Editing a nanobody against Synechocystis glutaminase

A leucine near the end of a surface helix is the landmark of this site on Synechocystis glutaminase (glsA). Around it lie a second leucine, several polar side chains and a loop carrying an aspartate and a proline.

Target sequence: MGIGVNSDPKVVHHQSIPKPNAMAIANYRAITTKQWQTWVEAARLQALNGKLPQYIPQLSLVDPGNFALDIGDQNGIIYEAGDTDLTFSLMSVVKPFLWLYILHHRGWQWAEQKVGDRPSHLPFNSVEQLEQDGGYPRNTMVNSGAICLAGHIPGATIEQRCENFLTWLNHTAQCQLWLDQELLASVHSLPNPRNLAIAHLLAAKGYVEDATLALETYNQLCCLSGCLKDLFKLGLMLQCPQPPLQPDTTARVKATMAKAGLYEMSEAFFRRTGFICKSGVSGLILACLPAPSPTIFACYSPPLNEEGNPVAPLALLEFLAEFTSRN

Starting nanobody: EVQLVESGGGLVQPGGSLRLSCAASGFTFSSYGMAWYRQAPGKGRELVAGIWSGGSTSYADSVKGRFTISRDNAKNTLYLQMNSLRPEDTAVYYCATSQWLEYGHKYDYWGQGTLVTVSS

Backbone model:
Amino acid sequence: MGIGVNSDPKVVHHQSIPKPNAMAIANYRAITTKQWQTWVEAARLQALNGKLPQYIPQLSLVDPGNFALDIGDQNGIIYEAGDTDLTFSLMSVVKPFLWLYILHHRGWQWAEQKVGDRPSHLPFNSVEQLEQDGGYPRNTMVNSGAICLAGHIPGATIEQRCENFLTWLNHTAQCQLWLDQELLASVHSLPNPRNLAIAHLLAAKGYVEDATLALETYNQLCCLSGCLKDLFKLGLMLQCPQPPLQPDTTARVKATMAKAGLYEMSEAFFRRTGFICKSGVSGLILACLPAPSPTIFACYSPPLNEEGNPVAPLALLEFLAEFTSRN
Amino acid sequence: EVQLVESGGGLVQPGGSLRLSCAASGFTFSSYGMAWYRQAPGKGRELVAGIWSGGSTSYADSVKGRFTISRDNAKNTLYLQMNSLRPEDTAVYYCATSQWLEYGHKYDYWGQGTLVTVSS
Repeated sequence: MGIGVNSDPKVVHHQSIPKPNAMAIANYRAITTKQWQTWVEAARLQALNGKLPQYIPQLSLVDPGNFALDIGDQNGIIYEAGDTDLTFSLMSVVKPFLWLYILHHRGWQWAEQKVGDRPSHLPFNSVEQLEQDGGYPRNTMVNSGAICLAGHIPGATIEQRCENFLTWLNHTAQCQLWLDQELLASVHSLPNPRNLAIAHLLAAKGYVEDATLALETYNQLCCLSGCLKDLFKLGLMLQCPQPPLQPDTTARVKATMAKAGLYEMSEAFFRRTGFICKSGVSGLILACLPAPSPTIFACYSPPLNEEGNPVAPLALLEFLAEFTSRN
Repeated sequence: EVQLVESGGGLVQPGGSLRLSCAASGFTFSSYGMAWYRQAPGKGRELVAGIWSGGSTSYADSVKGRFTISRDNAKNTLYLQMNSLRPEDTAVYYCATSQWLEYGHKYDYWGQGTLVTVSS
């Protein structure tokens, strides 16, 4: 951030942060249990046409009927459904927190030299987008940005880098995340030539010092796992940051999520709903909802649509958006 | 036009069995996931069992081990085998599917339901 806003509230600073839809202020505590149940059942019906990701064997073997939902705020849970003891990997949901880590420890002026804040025009794992941009990643929600940032976590070894990040995240968010070694082995069992090419291009262009360390650190971060309670607490950290986290830092992370957190649909969805989301291919959506009290939506349902977003969590957010537009 | 027609409901004693059927038409049945829901008097509809187009299944905890969902793609028919029935299984049972159309539209289709009563 860095630029002080004077007495003119109209000044928009050079970081392009999408604005939330201020029209959608809702009282989620007024929604009845029966209404929540109706929405959950409708969302789970829609998930019957989703698919599990096939490119990571461990993720393709989960029960597609798994489901867990928490919605709440700093005062507690508003509604809970499903099996909240289920465990899952964060996968791409780790990316906002990697961004938060880097911004918190290195600051924006350093970080903007390594990664941008604009949407990508090509897929999240595109080598072509990175080539067109001269090795400068579009944003932190795509693989090139996340691999770049992972390459800047301090540590002498990949394991120390992952441990430094994990320890910080668990302490700061009061989570009990862990590195899922079985999932990591599954990730290692498949070639990923796109991510390898990304890491090498980043190194060739000077954005990371060591392509192998950056890529493998990123792989380990994606295999950090937890349960719904952990996901909810990660959302609380974004919505209700406590010292030493600065509110400007979490606000910047949320701005990037609004632009890029749901692949191609990110900007349109945020503009329509005001919901700030990040999805992960294990079946997660973490969302920050506009409300008088900062509200968290955390949902797990493995079946994905063709864009890679989880079907049931997205359907629930659509129902909530429709409800808030009526009220 | 998508149509889902349930049959096989009736009165049964606790511990008994019933087999529900759902005849489907108006869409490519083998390409879509199907589900059974139920609604007891005064309660909301709840998912009982789901089956994906690839054959994977899921069940509500309250029915695991007692109910079996299956499909016959050649006959465009969805089934629910209900064993060891309990009075709390009394409900109207619905066959359901969801379809995604172009422009992001999603349509949920429901049958008219078939009543299952479990009573001594």

Every structure and binding outcome here comes from computation, not experiment. Numbering runs sequentially along each chain, without an antibody scheme.

At the start, the binder's CDR2 lies against target L48 and P64, its CDR3 covers target L45 and Q46, and its framework meets target E41. Each mutant is made from the baseline, the best design so far, and compared with it.

1. W52→Y + L101→S. Binder W52, in CDR2, rests against target A47, L48, P64 and P303 and hydrogen-bonds to the backbone of A47 and L48; binder L101, in CDR3, has no lasting contact. For this variant, predicted binding persists essentially unchanged, and the baseline stays. The tyrosine keeps the same neighbours but bonds to the backbone of target P64. Binder S53 gains a backbone hydrogen bond with target L48, and binder K64 a salt bridge with target D63. Either aromatic ring appears to suit this surface.

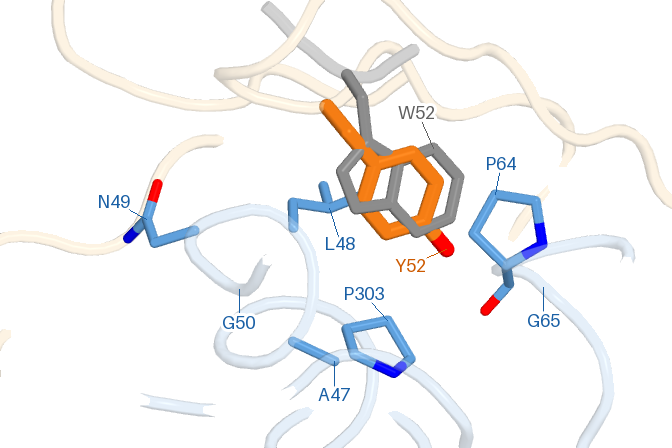
W52→Y, with the old side chain gray, the new one orange, and target residues including A47, L48, P64 and P303 blue. These views use one predicted model apiece and draw its polar contacts as dashes; some don't hold up in repeat predictions, and the text doesn't count them.

2. W52→Y + S58→Y. The same tryptophan is replaced, now along with CDR2 S58, which only grazes target D63 and G65. Predicted binding goes down sharply, and the pair is dropped. No reliable pose emerges, so there are no new contacts to interpret. Since Y52 is tolerated in the first mutant, suspicion falls on Y58, perhaps too bulky beside the target loop.

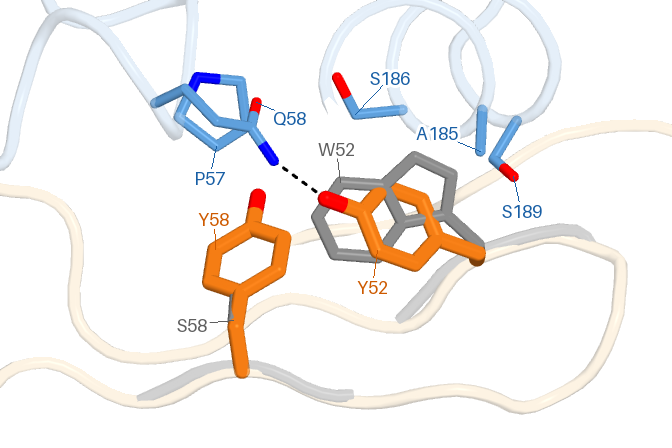
W52→Y + S58→Y, with the old binder superposed on the new pose and target P57, Q58, A185, S186 and S189 drawn.

3. G50→T + W52→Y. Binder G50, in CDR2, just brushes target L48, which W52 also contacts. The binder is now predicted to bind more readily, and this becomes the baseline. T50 packs against target L48, while Y52 bonds to the backbone of target P64 and G65. The pose shifts: binder A35 and S53 engage target L48, and binder R45 forms a salt bridge with target E41, although binder Y37 loses its hydrogen bond to target E41 and its packing on L45. Better enclosure of the landmark leucine is a plausible reason, but the gain belongs to the pair.

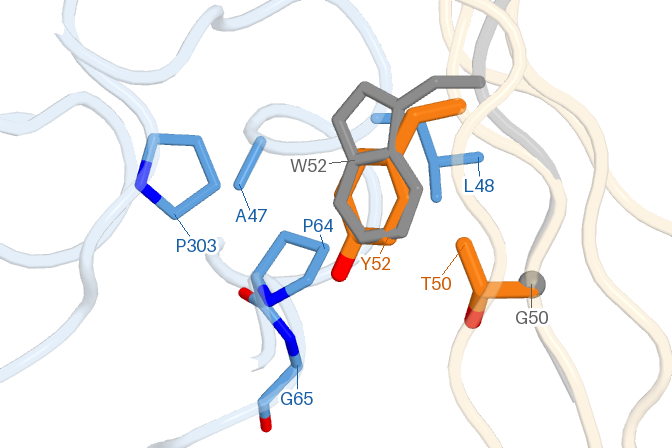
G50→T + W52→Y, with the old binder superposed on the new pose, beside target A47, L48, P64, G65 and P303.

4. E102→W. This CDR3 glutamate has no persistent partner on the target. As far as predicted binding goes, the edit is detrimental, and it is not kept. The tryptophan finds no partner either, and binder Y37 regains its packing on target L45. The contacts do not explain the loss.

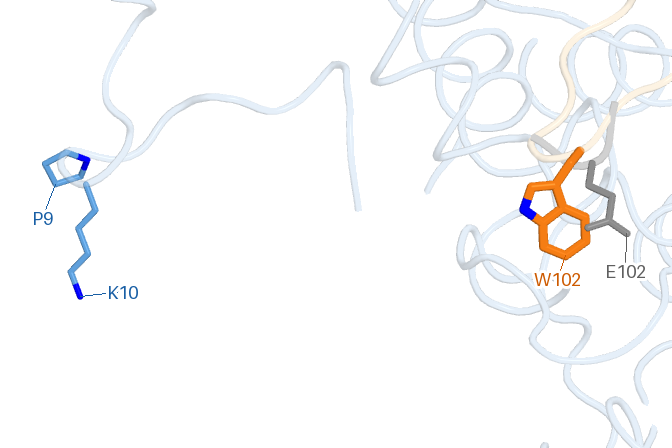
E102→W, shown with target P9 and K10.

5. T50→G + S56→Y. In CDR2, T50 sits against target L48, and S56 lightly touches target P64. With these edits, the complex is expected to form less readily, so the baseline stands. Y56 packs against target L52 and P64, but G50 hardly reaches L48, and binder S58 loses the hydrogen bonds it makes in the baseline to target D63 and the G65 backbone. The added aromatic contact apparently fails to repay those losses, though either edit could be responsible.

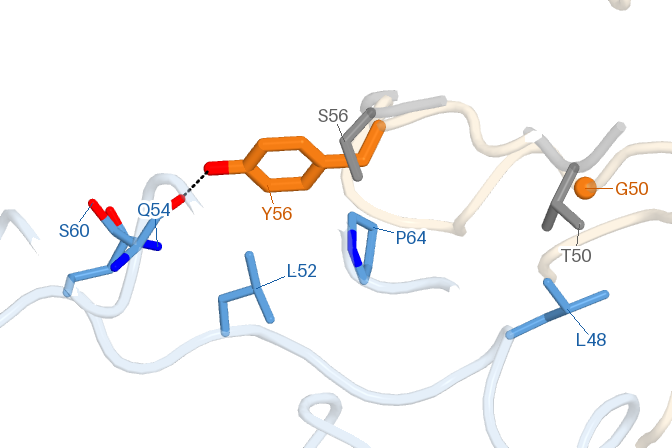
T50→G + S56→Y, shown with target L48, L52, Q54, S60 and P64.

6. T50→A. The binder threonine lying against target L48 is trimmed to a methyl side chain. Predicted affinity rises greatly, and A50 enters the baseline. The alanine itself only skims L48, but the pose adjusts so that binder Y37 packs on target L45 and binder S53 on target N49. The branched threonine probably props the surfaces slightly apart, whereas alanine lets its neighbours settle. A residue can thus improve a design while making less contact itself.

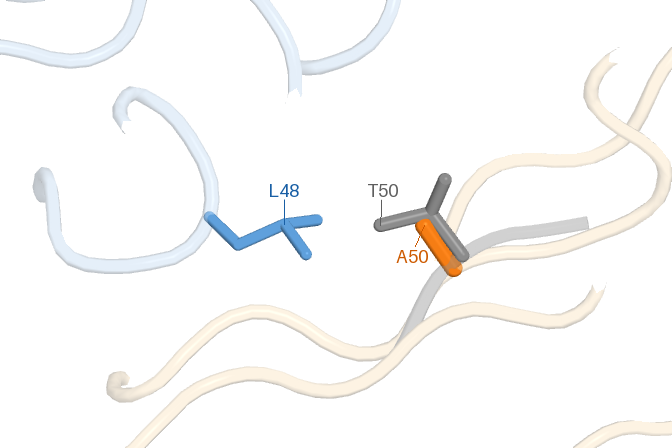
T50→A, shown with target L48.

7. K106→Y. This CDR3 lysine lies against target Q46. For this variant, modelled binding is about unchanged, and the lysine stays. The tyrosine also packs on Q46. In a shifted pose, binder H105 and Y107 reach target D8 and N6 respectively, while binder S53 loses its packing on target N49 and binder S58 its bonds to target D63 and G65. Gains in CDR3 seem to cancel losses in CDR2.

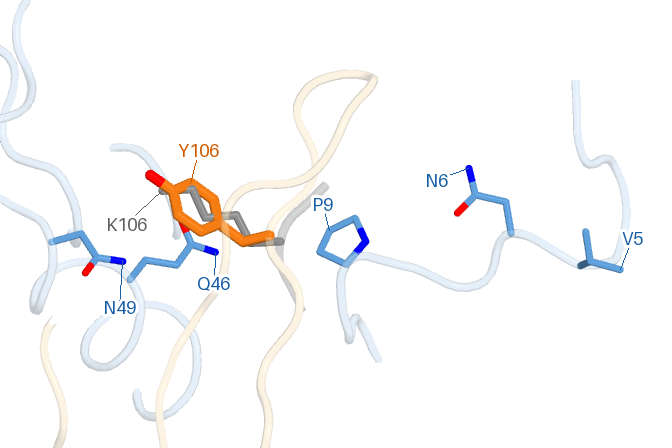
K106→Y, shown with target V5, N6, P9, Q46 and N49.

8. S31→D + A50→G. Binder S31, in CDR1, grazes target N49, as binder A50 does target L48. Predicted binding goes down, and neither edit is kept. D31 makes no stable contact, and G50 remains at the fringe of L48. The pose moves, adding a bond from binder S53 to the target G50 backbone, but binder Y52 loses its bond to target P64, and binder D61 approaches the like-charged target D83. Losing the methyl may unsettle the fit, although the new aspartate could contribute.

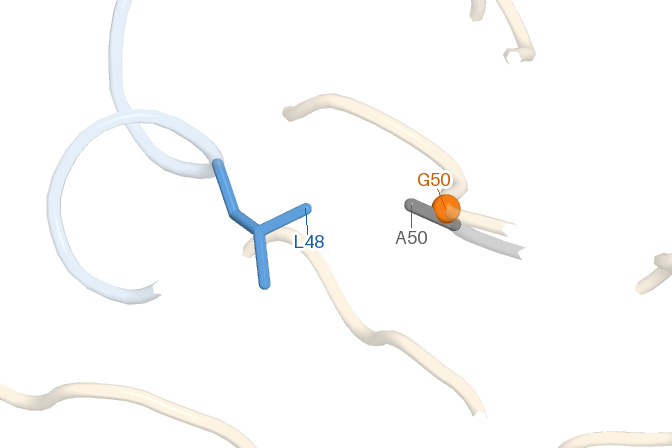
The A50→G edit, shown with target L48.

9. A50→S. This adds only a hydroxyl to the binder side chain skimming target L48. The binder is now predicted to bind less readily, so alanine remains. Serine touches L48 just as lightly, but the pose shifts, and packing is lost between binder A35 and target L48 and between binder S53 and target N49. Threonine also trails alanine, suggesting that extra bulk or a hydroxyl is awkward beside this leucine.

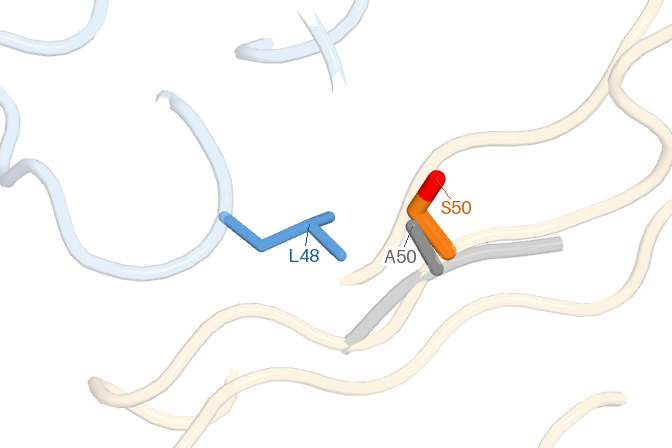
A50→S, shown with target L48.

10. H105→K. This CDR3 histidine makes no sustained contact in the baseline. As far as computed binding goes, the edit is neutral, and it is not carried forward. The lysine is equally unengaged, so its charge presumably stays in solvent.

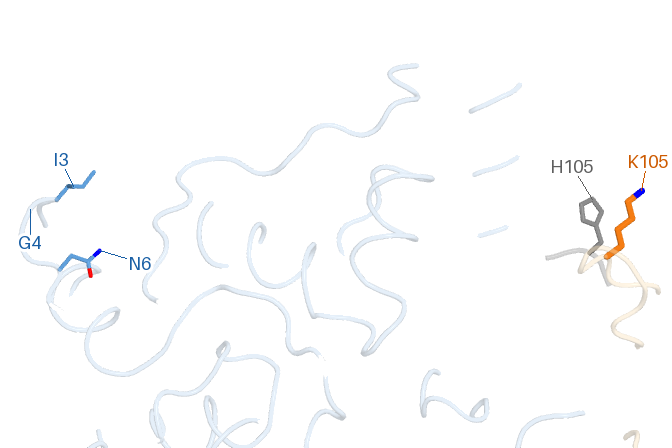
H105→K, shown with target I3, G4 and N6.

11. A50→G + S58→E. Binder A50 borders target L48, while binder S58 packs on target P64 and hydrogen-bonds to D63 and the G65 backbone. With these edits, the complex is predicted to form far less readily, and both are discarded. There is no trustworthy pose to inspect. Glutamate cannot donate hydrogen bonds as serine does and would probably repel target D63, possibly compounding the loss of the alanine methyl.

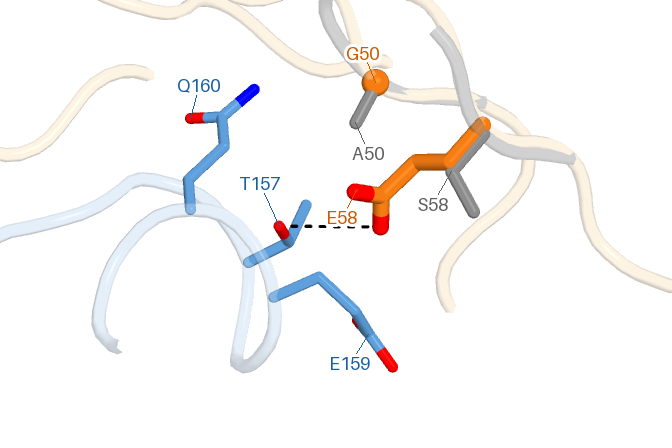
A50→G + S58→E, with the old binder superposed on the new pose and target T157, E159 and Q160 drawn.

12. W100→R + Y103→S + K106→W + D108→Q. All lie in CDR3. In the baseline, W100 and Y103 have no lasting contact, K106 rests on target Q46, and D108 on target A42 and L45. With this set, predicted affinity rises, and all four edits enter the baseline. R100 and S103 remain unengaged, W106 both packs on and hydrogen-bonds to target Q46, and Q108 keeps the aspartate's contacts. The indole's hydrogen bond may help, as may removing a negative charge from a nonpolar patch near target E41, but no edit is isolated.

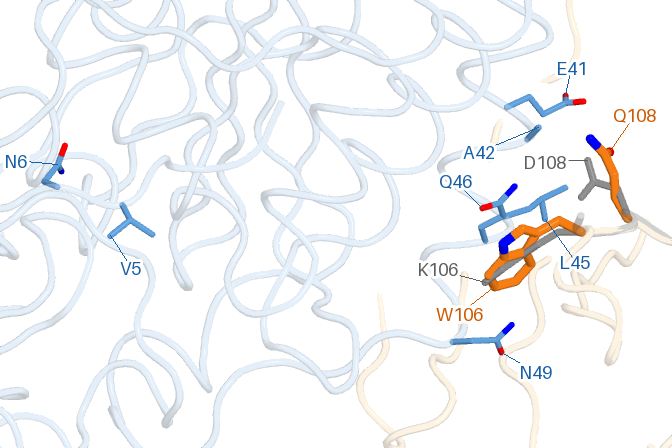
K106→W + D108→Q, shown with target residues including E41, A42, L45, Q46 and N49.

13. S56→F + S98→Q. Binder S56 brushes target P64; binder S98, in CDR3, fits against target L45 and Q46 and bonds through its backbone to N49. For this variant, predicted binding deteriorates severely, and the baseline holds. F56 reaches target L52, and Q98 bonds to target Q46 and the A42 backbone. However, the bond from position 98 to target N49 disappears, along with binder A35's packing on target L48 and binder S58's bond to target D63. The larger side chains may make their new contacts at the expense of more useful ones.

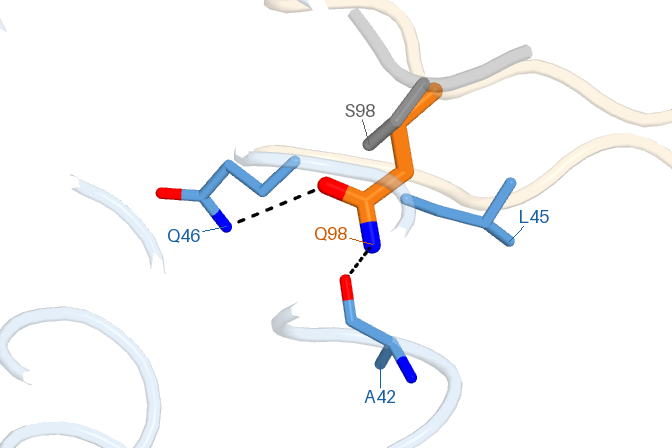
S98→Q, shown with target A42, L45 and Q46.

14. G33→Y + Y59→R + W106→L. Binder G33, in CDR1, bonds through its backbone to target N49, Y59 in CDR2 has no regular contact, and W106 holds target Q46. Should the binder carry these edits, its affinity is expected to fall steeply, so none is kept. No dependable pose is found. A tyrosine may not fit where glycine approaches the helix, and leucine cannot supply the indole's hydrogen bond, but the causes cannot be separated.

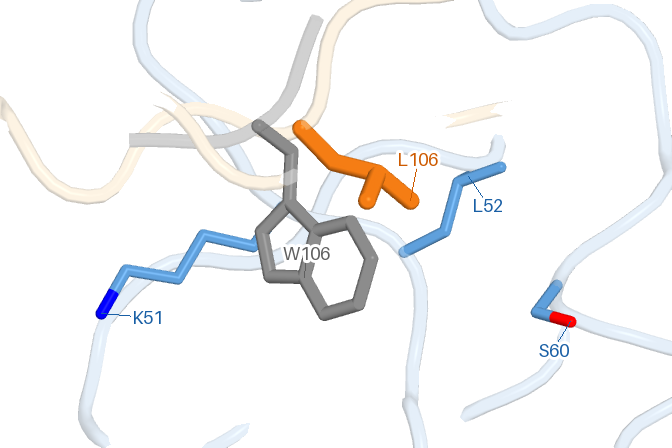
W106→L, with the old binder superposed on the new pose and target K51, L52 and S60 drawn.

The best design overall is mutant 12, predicted to bind far better than the start, with a confidently modelled interface. It carries G50→A + W52→Y + W100→R + Y103→S + K106→W + D108→Q.

Final nanobody: EVQLVESGGGLVQPGGSLRLSCAASGFTFSSYGMAWYRQAPGKGRELVAAIYSGGSTSYADSVKGRFTISRDNAKNTLYLQMNSLRPEDTAVYYCATSQRLESGHWYQYWGQGTLVTVSS

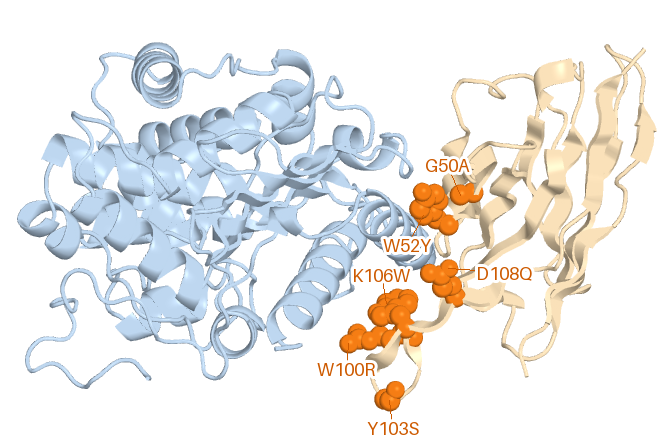
The final complex, with the target pale blue, the binder pale orange and side chains that differ from the start as orange spheres.

The predictions favor a binder that fits closely around the target's helical leucines. Binder A35 and Y52 cover L48, while binder Y37, A96, S98, Q108 and W110 surround L45. Polar contacts frame that core: binder G33, S53 and S98 bond to target N49, and binder R45 and K64 pair with target E41 and D63 respectively.

On the binder, the clearest preference is alanine at 50, ahead of threonine, serine and probably glycine. The models also favor an aromatic ring at 52 and a small hydrogen-bond donor at 58. Tryptophan at 106 and neutral glutamine at 108 are supported only as part of a group. Bulk at 33, 56 or 98, and a large or acidic residue at 58, look best avoided, though that evidence comes from combined edits. Contact gained at the rim brings no predicted benefit here when it costs the existing hold on the target's helix and D63–G65 loop.